# Revising a helical minibinder against the thioesterase PaaI

The starting design was a 65-residue minibinder with two helices, set against the acyl-coenzyme A thioesterase PaaI from Anaerobranca.

Target sequence: MARGNKNKKLRHQSLLKLIEENPFLTDEKLAEKLGVSIQTIRLDRLELGISELRERTKSMAQEVYSELRSLNKQELVGDLLSLDLGKRAISLLQTTEAMAFQNNNIVRGHYIFGQANSLAVAVIDATVALTKEANIKYLKPVYGGERLVAVADVIKQDGNNFYVEVNTSSDDKQVFHGKFVIIQKGEVK

Starting binder: MSEERFEEVVEELKELLIEIYVLRMIIKRRKENGEDDEETERIEEILKEAEEDHQEYIQEILDNQ

Predicted starting complex, target first:
Amino acid sequence: MARGNKNKKLRHQSLLKLIEENPFLTDEKLAEKLGVSIQTIRLDRLELGISELRERTKSMAQEVYSELRSLNKQELVGDLLSLDLGKRAISLLQTTEAMAFQNNNIVRGHYIFGQANSLAVAVIDATVALTKEANIKYLKPVYGGERLVAVADVIKQDGNNFYVEVNTSSDDKQVFHGKFVIIQKGEVK
Amino acid sequence: MSEERFEEVVEELKELLIEIYVLRMIIKRRKENGEDDEETERIEEILKEAEEDHQEYIQEILDNQ
């Protein structure tokens, strides 16, 4: 009984503090730092409700990102699904009847353009990127309630000018195509 | 793809994107601070797994179009 509830309590406090300071510590490292077996660390985590490494990493990432987003002034119309900076980005816009004309439920073009333009800017690997030019086509009507998947591809770079093509689809119909010239300003992130 | 599956995939993509973004930032910061050690290598492994999962979900979305 030499390591009863008092020793366990102190170990649990130390374990919580170590994980709070570094969420990437493995059970192996925790065992080393606390002078106990890996199995003891696993049991301690189960009792404390501390998830495994991958899940802790996911939770930490979401918390950190929420704080950064509150400080970030960049706007995106829709939800970002994929970002390969300087190459390709993908977003989803869930349209609603509120985005559409009342008499025919056709989504207003500025929502479709806004999704495309904001995505074309977001894909550029720069602190500041601005739309210089856009050539766009509305190919088919979009009705409120449809989901729009936009894919922005960086086609080429000529100095500080980036040429971005955006193709937007609702299921299997292409509804929009845009060619954007984006001017890079500032440092590459 | 069913509506239910689509929404599930979209939710997974949003979570993976956040995980990937933050892990890249952490790895960069650790390397800049001279901490290119065993812990950084483990974080890089987690990032690689997340990137592979993300690519699979993206392909599922694109194949549905």

The binder spanned a strand surface and a helical region of the target. On the strands, its F6, V10, L13, L17, I58 and I61 covered a patch including target L81, I90, L92 and V149. Further along, its I18, V22, L23 and I26 met target F24 and the helix from T57 to Y65. Salt bridges reached target R54, D79 and R147.

All structures and effects on binding described here came from computational prediction, with nothing measured. Each step made substitutions in the incumbent, the best design up to that point.

## 1. I43->A and Q65->L

Binder I43, in the second helix, rested on target F24. The terminal Q65 touched target V149 and D171 and hydrogen-bonded to the D171 backbone. With both substitutions in place, predicted binding matched the incumbent's, and neither was kept. Alanine still reached F24, while leucine retained only V149. The terminal hydrogen bond therefore seemed dispensable.

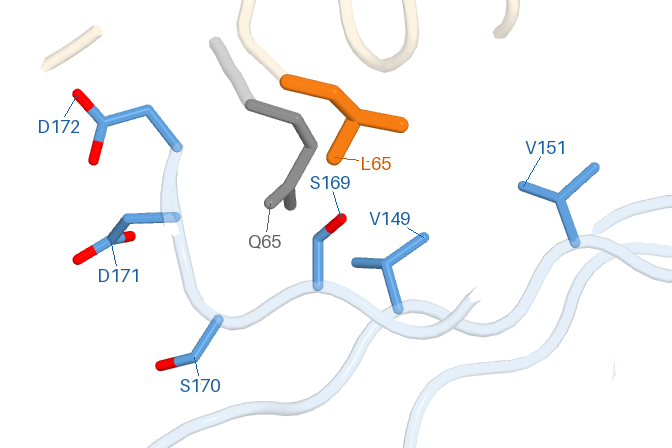
Q65->L near target V149 and D171, with the old side chain gray, the new one orange and target residues blue. Here and below, any dashes link polar atoms that lie close in one sampled model; some don't hold up in repeat predictions, and the text doesn't count them.

## 2. L17->F and E39->I

In the first helix, L17 lay across target L80, L81 and S82; in the second, E39 hydrogen-bonded to target N22. Predicted binding moved in neither direction, so the incumbent stayed. Phenylalanine kept the strand contacts and added target Y65, whereas isoleucine only grazed N22, and the binder's terminal hydrogen bond disappeared. Position 17 apparently had room for a ring, though gains and losses may have cancelled.

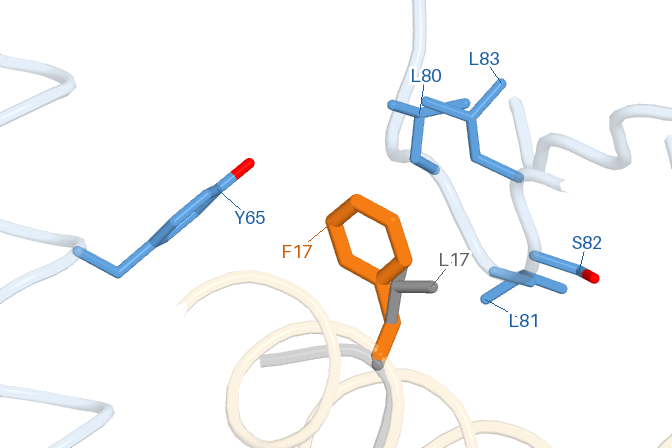
L17->F beside target Y65, L80, L81 and S82.

## 3. K14->L and I58->H

K14, in the first helix, formed a salt bridge with target D79. I58, in the second, sat against target L81, S82 and I90. The variant was predicted to bind far worse and was discarded. It could not be placed reliably, leaving no contacts to interpret. Removing a charge pair and putting a polar ring on a greasy patch were both plausible causes.

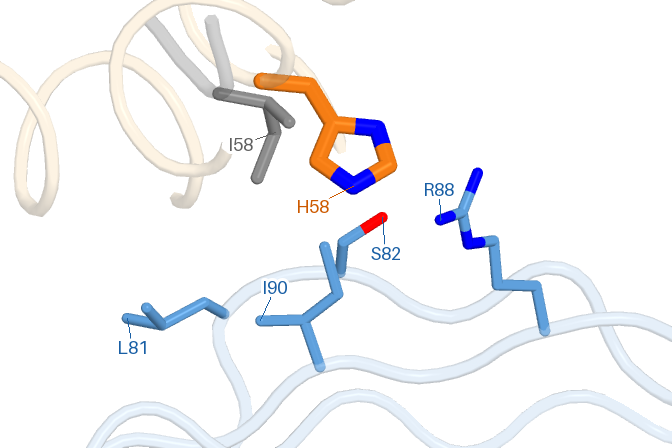
I58->H with target L81, S82, R88 and I90.

## 4. E3->Y and V22->D

Near the start of the first helix, E3 paired with target R147. Further along, V22 nestled among target M60, A61, V64 and Y65. With these substitutions, the binder underperformed the incumbent in the prediction and was dropped. Tyrosine hardly reached R147. Aspartate hydrogen-bonded to the target's Q62 backbone but kept only A61 of the valine's partners. The lost salt bridge and the cost of stripping water from a carboxylate on a nonpolar surface could each have contributed.

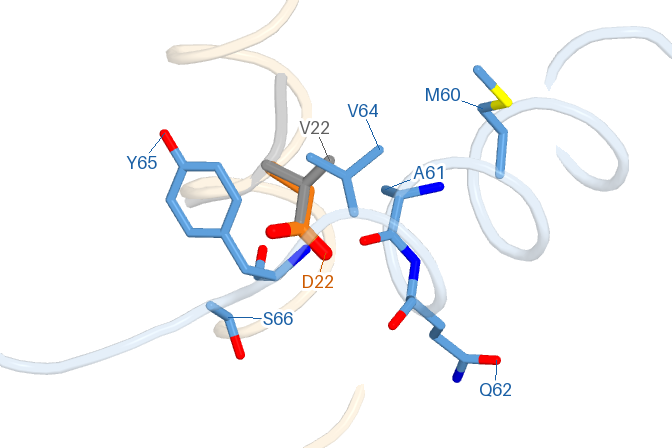
V22->D against target M60, A61, Q62, V64 and Y65.

## 5. L13->W and I26->D

Both positions lay in the first helix, L13 against target L81 and I26 against target F24 and M60. Predicted binding fell steeply, and the incumbent stood. No dependable pose emerged. Tryptophan may have been too bulky over the strand, or aspartate poorly suited to aromatic and methionine neighbours; the pair could not separate these explanations.

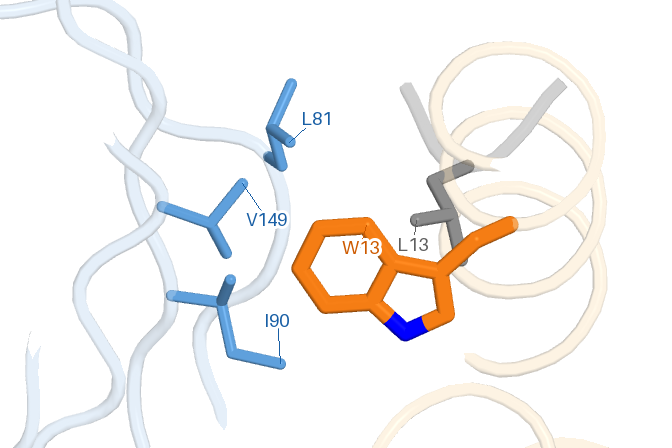
L13->W near target L81, I90 and V149.

## 6. L13->M and I18->V

L13 leaned on target L81, and I18, in the same helix, on target A61, Q62 and Y65. Modelled binding was judged equivalent to the incumbent's, and the variant was not retained. Both new side chains kept their predecessors' partners. Binder K14 gained contact with L81 as I58 lost it, and the terminal hydrogen bond went. Modest changes that preserved hydrophobic character seemed tolerable here.

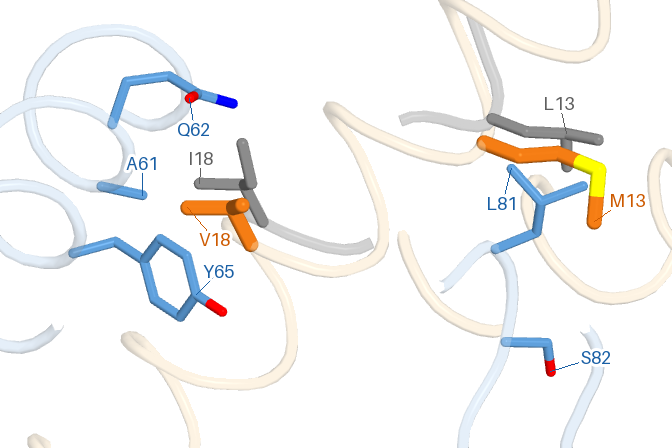
I18->V and L13->M with target A61, Q62, Y65 and L81.

## 7. D53->E and L62->Y

In the second helix, D53 formed a salt bridge with target R54, and L62 touched target I90. With both replaced, the binder was predicted to underperform the incumbent, which remained. The salt bridge and the I90 contact survived, and binder Q65 gained a hydrogen bond to target S169, but binder I61 left target V149. The larger tyrosine may have displaced the helix end, although the longer acid could not be excluded.

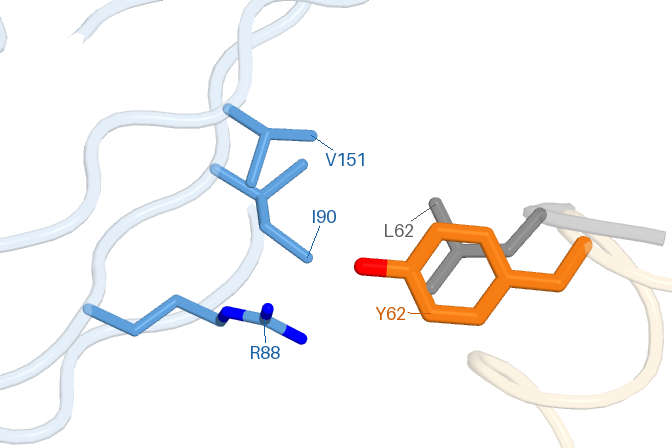
L62->Y beside target R88, I90 and V151.

## 8. K14->Y and A50->E

K14 held the salt bridge to target D79, while A50, in the second helix, just brushed target R54. Predicted binding dropped sharply, and the pair was rejected. Tyrosine lay on D79 and L81 without a charge to offer, and glutamate found no stable partner. The binder shifted, its L17 leaving target L81 and S82. The lysine may have helped hold the first helix in register.

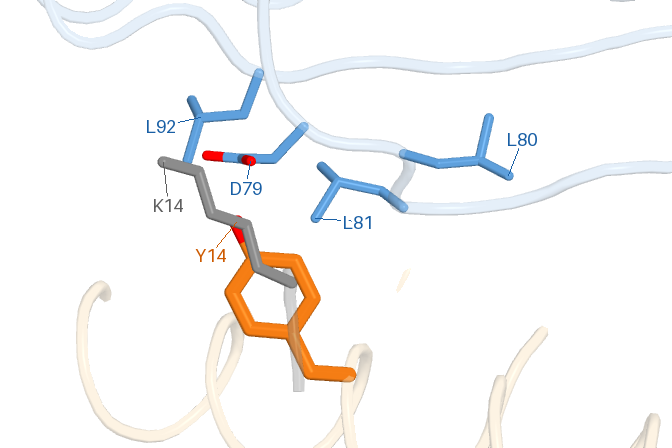
K14->Y with target D79, L80, L81 and L92.

## 9. E3->D and I61->L

E3 paired with target R147, and I61, late in the second helix, contacted target V149. This variant was predicted to bind better and became the incumbent, carrying both substitutions forward. Aspartate kept the salt bridge and leucine kept V149. Binder F6 now also reached V149, and K14 touched target L81 as I58 withdrew from it. A subtle repacking, or leucine's greater helix preference, may have helped, but the contacts gave no clear explanation.

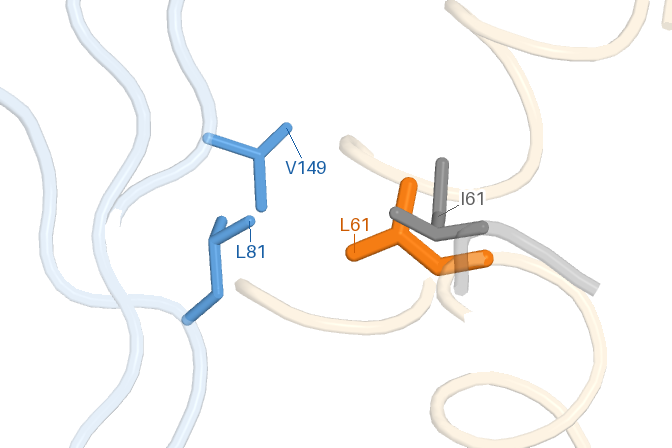
I61->L near target L81 and V149.

## 10. V22->Y and E39->V

V22 sat on target M60, A61 and V64, and E39 hydrogen-bonded to target N22. With these substitutions in place, the binder outperformed the incumbent in the prediction and replaced it. Tyrosine kept the valine's partners and extended to target F24, which the new V39 also touched. Binder I46 gained target R54, while L23 lost F24. Fuller hydrophobic coverage between F24 and the target helix probably helped, though neither substitution could be credited alone.

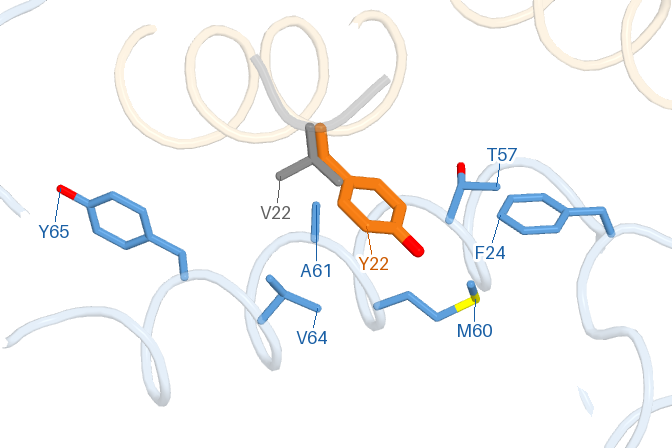
V22->Y among target F24, M60, A61 and V64.

## 11. K14->A and I18->V

K14 now lay along target L81 as well as pairing with D79, and I18 still met target A61, Q62 and Y65. Predicted binding went far down, and the incumbent was kept. Alanine made no lasting contact, whereas valine retained the isoleucine's partners. Since I18->V had been tolerated in step 6, losing the lysine was the likelier cause.

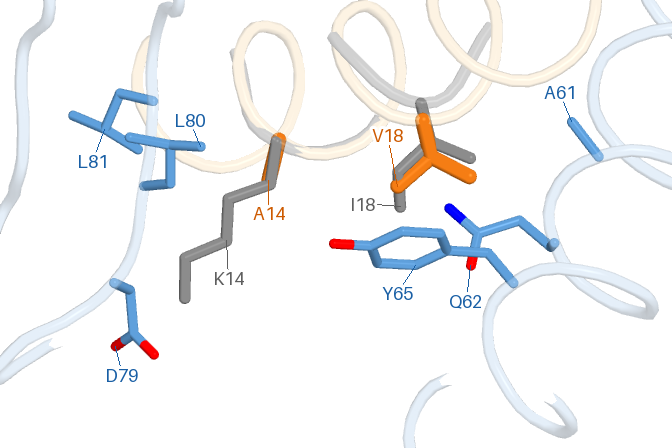
I18->V and K14->A with target A61, Q62, Y65, D79 and L81.

## 12. E19->T and Y22->R

In the first helix, E19 paired with target R54 and touched K58, while Y22 covered target F24, M60, A61 and V64. Modelled binding was judged far worse, and both substitutions were dropped. Threonine lost the salt bridge, and arginine kept only F24 and M60. The binder moved, taking its I26 and V39 off F24. Removing an acid and adding a base near the target's R54 and K58 was probably unfavorable, as was the poorer hydrophobic coverage.

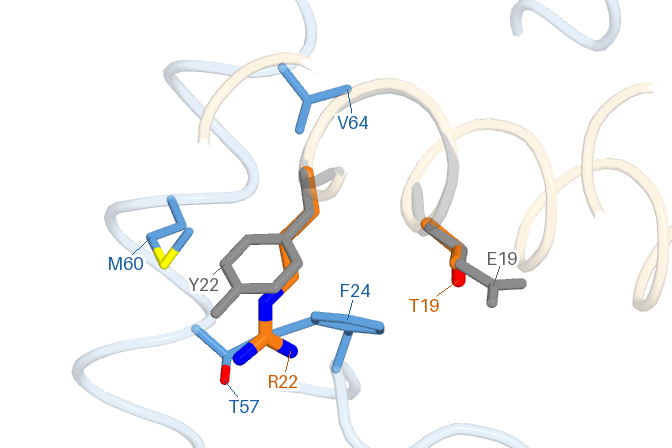
Y22->R and E19->T near target F24, T57, M60 and V64, with the old binder laid onto the new pose.

## 13. K14->A and Y22->V

K14 engaged target D79 and L81, and Y22 spanned from target F24 to V64. With both shortened, the binder was predicted to fall far short of the incumbent and was set aside. Alanine again had no steady partner. Valine touched only A61 and V64, although binder I26 regained target M60. Earlier incumbents had managed with V22, so the missing lysine probably mattered more, with the lost ring perhaps adding to the cost.

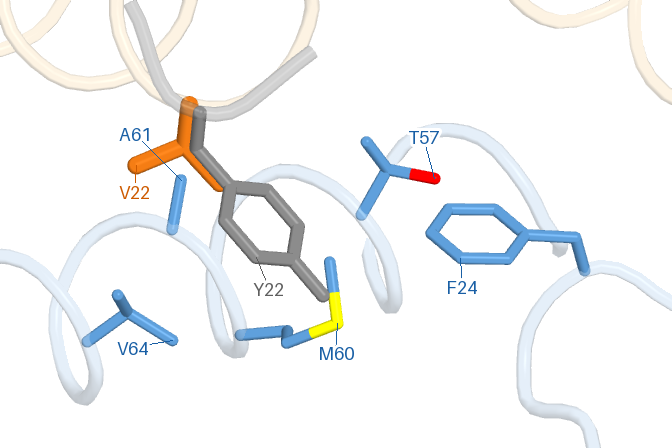
Y22->V with target F24, M60, A61 and V64.

## 14. L16->Y and L17->M

In the first helix, L16 only skimmed target R54, while L17 lay on target L80, L81 and S82. Predicted binding declined, and the incumbent stayed. Tyrosine reached target K58 and methionine kept the strand contacts, but binder V39, I46 and I58 lost target F24, R54 and S82, respectively. The second helix seemed to have loosened, though which substitution caused that was unclear.

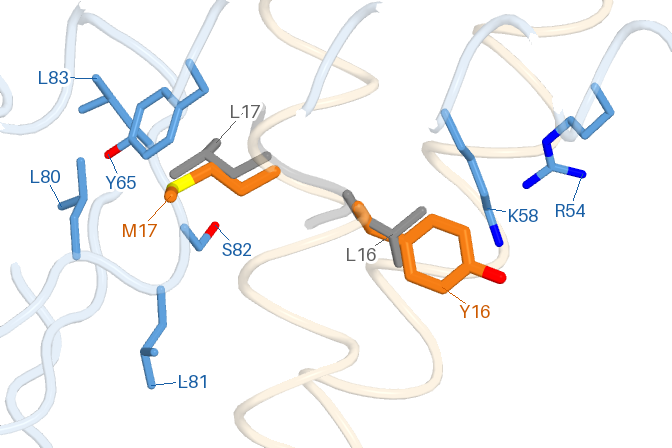
L17->M and L16->Y with target R54, K58, L80, L81 and S82.

## 15. K14->F and A50->M

K14 paired with target D79 and lay against L81, while A50 sat at the fringe of target R54. The variant was predicted to bind far worse and was not kept. Phenylalanine touched both of the lysine's partners but could form no salt bridge. Methionine scarcely reached target T57, and binder V39 and I46 lost F24 and R54. As in step 8, a ring apparently could not replace the charge, though enlarging position 50 may also have hurt.

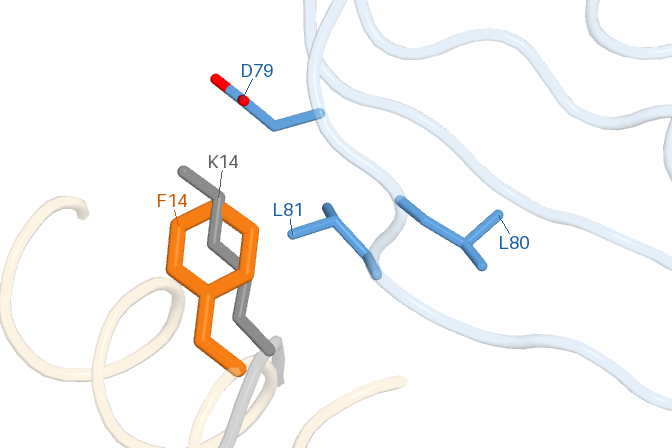
K14->F beside target D79, L80 and L81.

## What the predictions favored

The best design came from step 10 and carried E3->D, V22->Y, E39->V and I61->L. It had a confidently modelled interface and was predicted to bind far better than the start.

Final binder: MSDERFEEVVEELKELLIEIYYLRMIIKRRKENGEDDEVTERIEEILKEAEEDHQEYIQELLDNQ

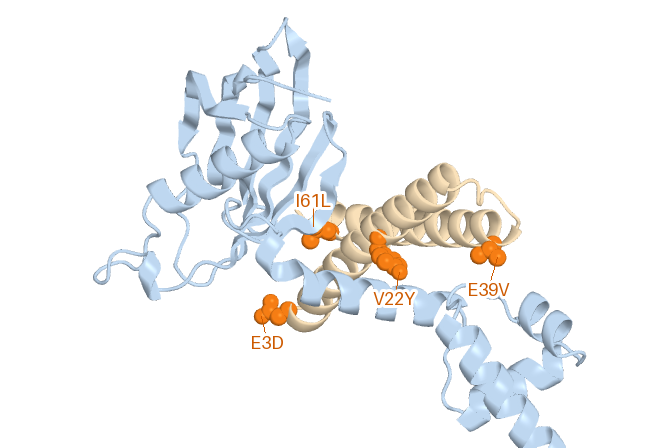
The final complex, with the target pale blue, the binder pale orange and the side chains that differ from the start as orange spheres.

The predictions most consistently favored lysine at binder position 14, opposite target D79. Every variant lacking it fared far worse, although each also carried another substitution. The best model placed acids at binder positions 3 and 7 for target R147, and at 19, 49 and 53 for target R54.

Over the target's strands, the models favored hydrophobic side chains at binder positions 6, 10, 13, 17, 58 and 61, with H54 hydrogen-bonding to the target's L81 backbone. Around target F24 and the neighbouring helix, they favored tyrosine at 22, supported by aliphatic residues at 18, 23, 26, 39 and 43. The terminal hydrogen bond appeared optional.

The paired results argued against charge at 22 or 26, histidine at 58, and added bulk at 16, 50 or 62 or a large ring at 13. Above all, they argued against trading the lysine at 14 for an uncharged side chain, even one that touched the same target residues.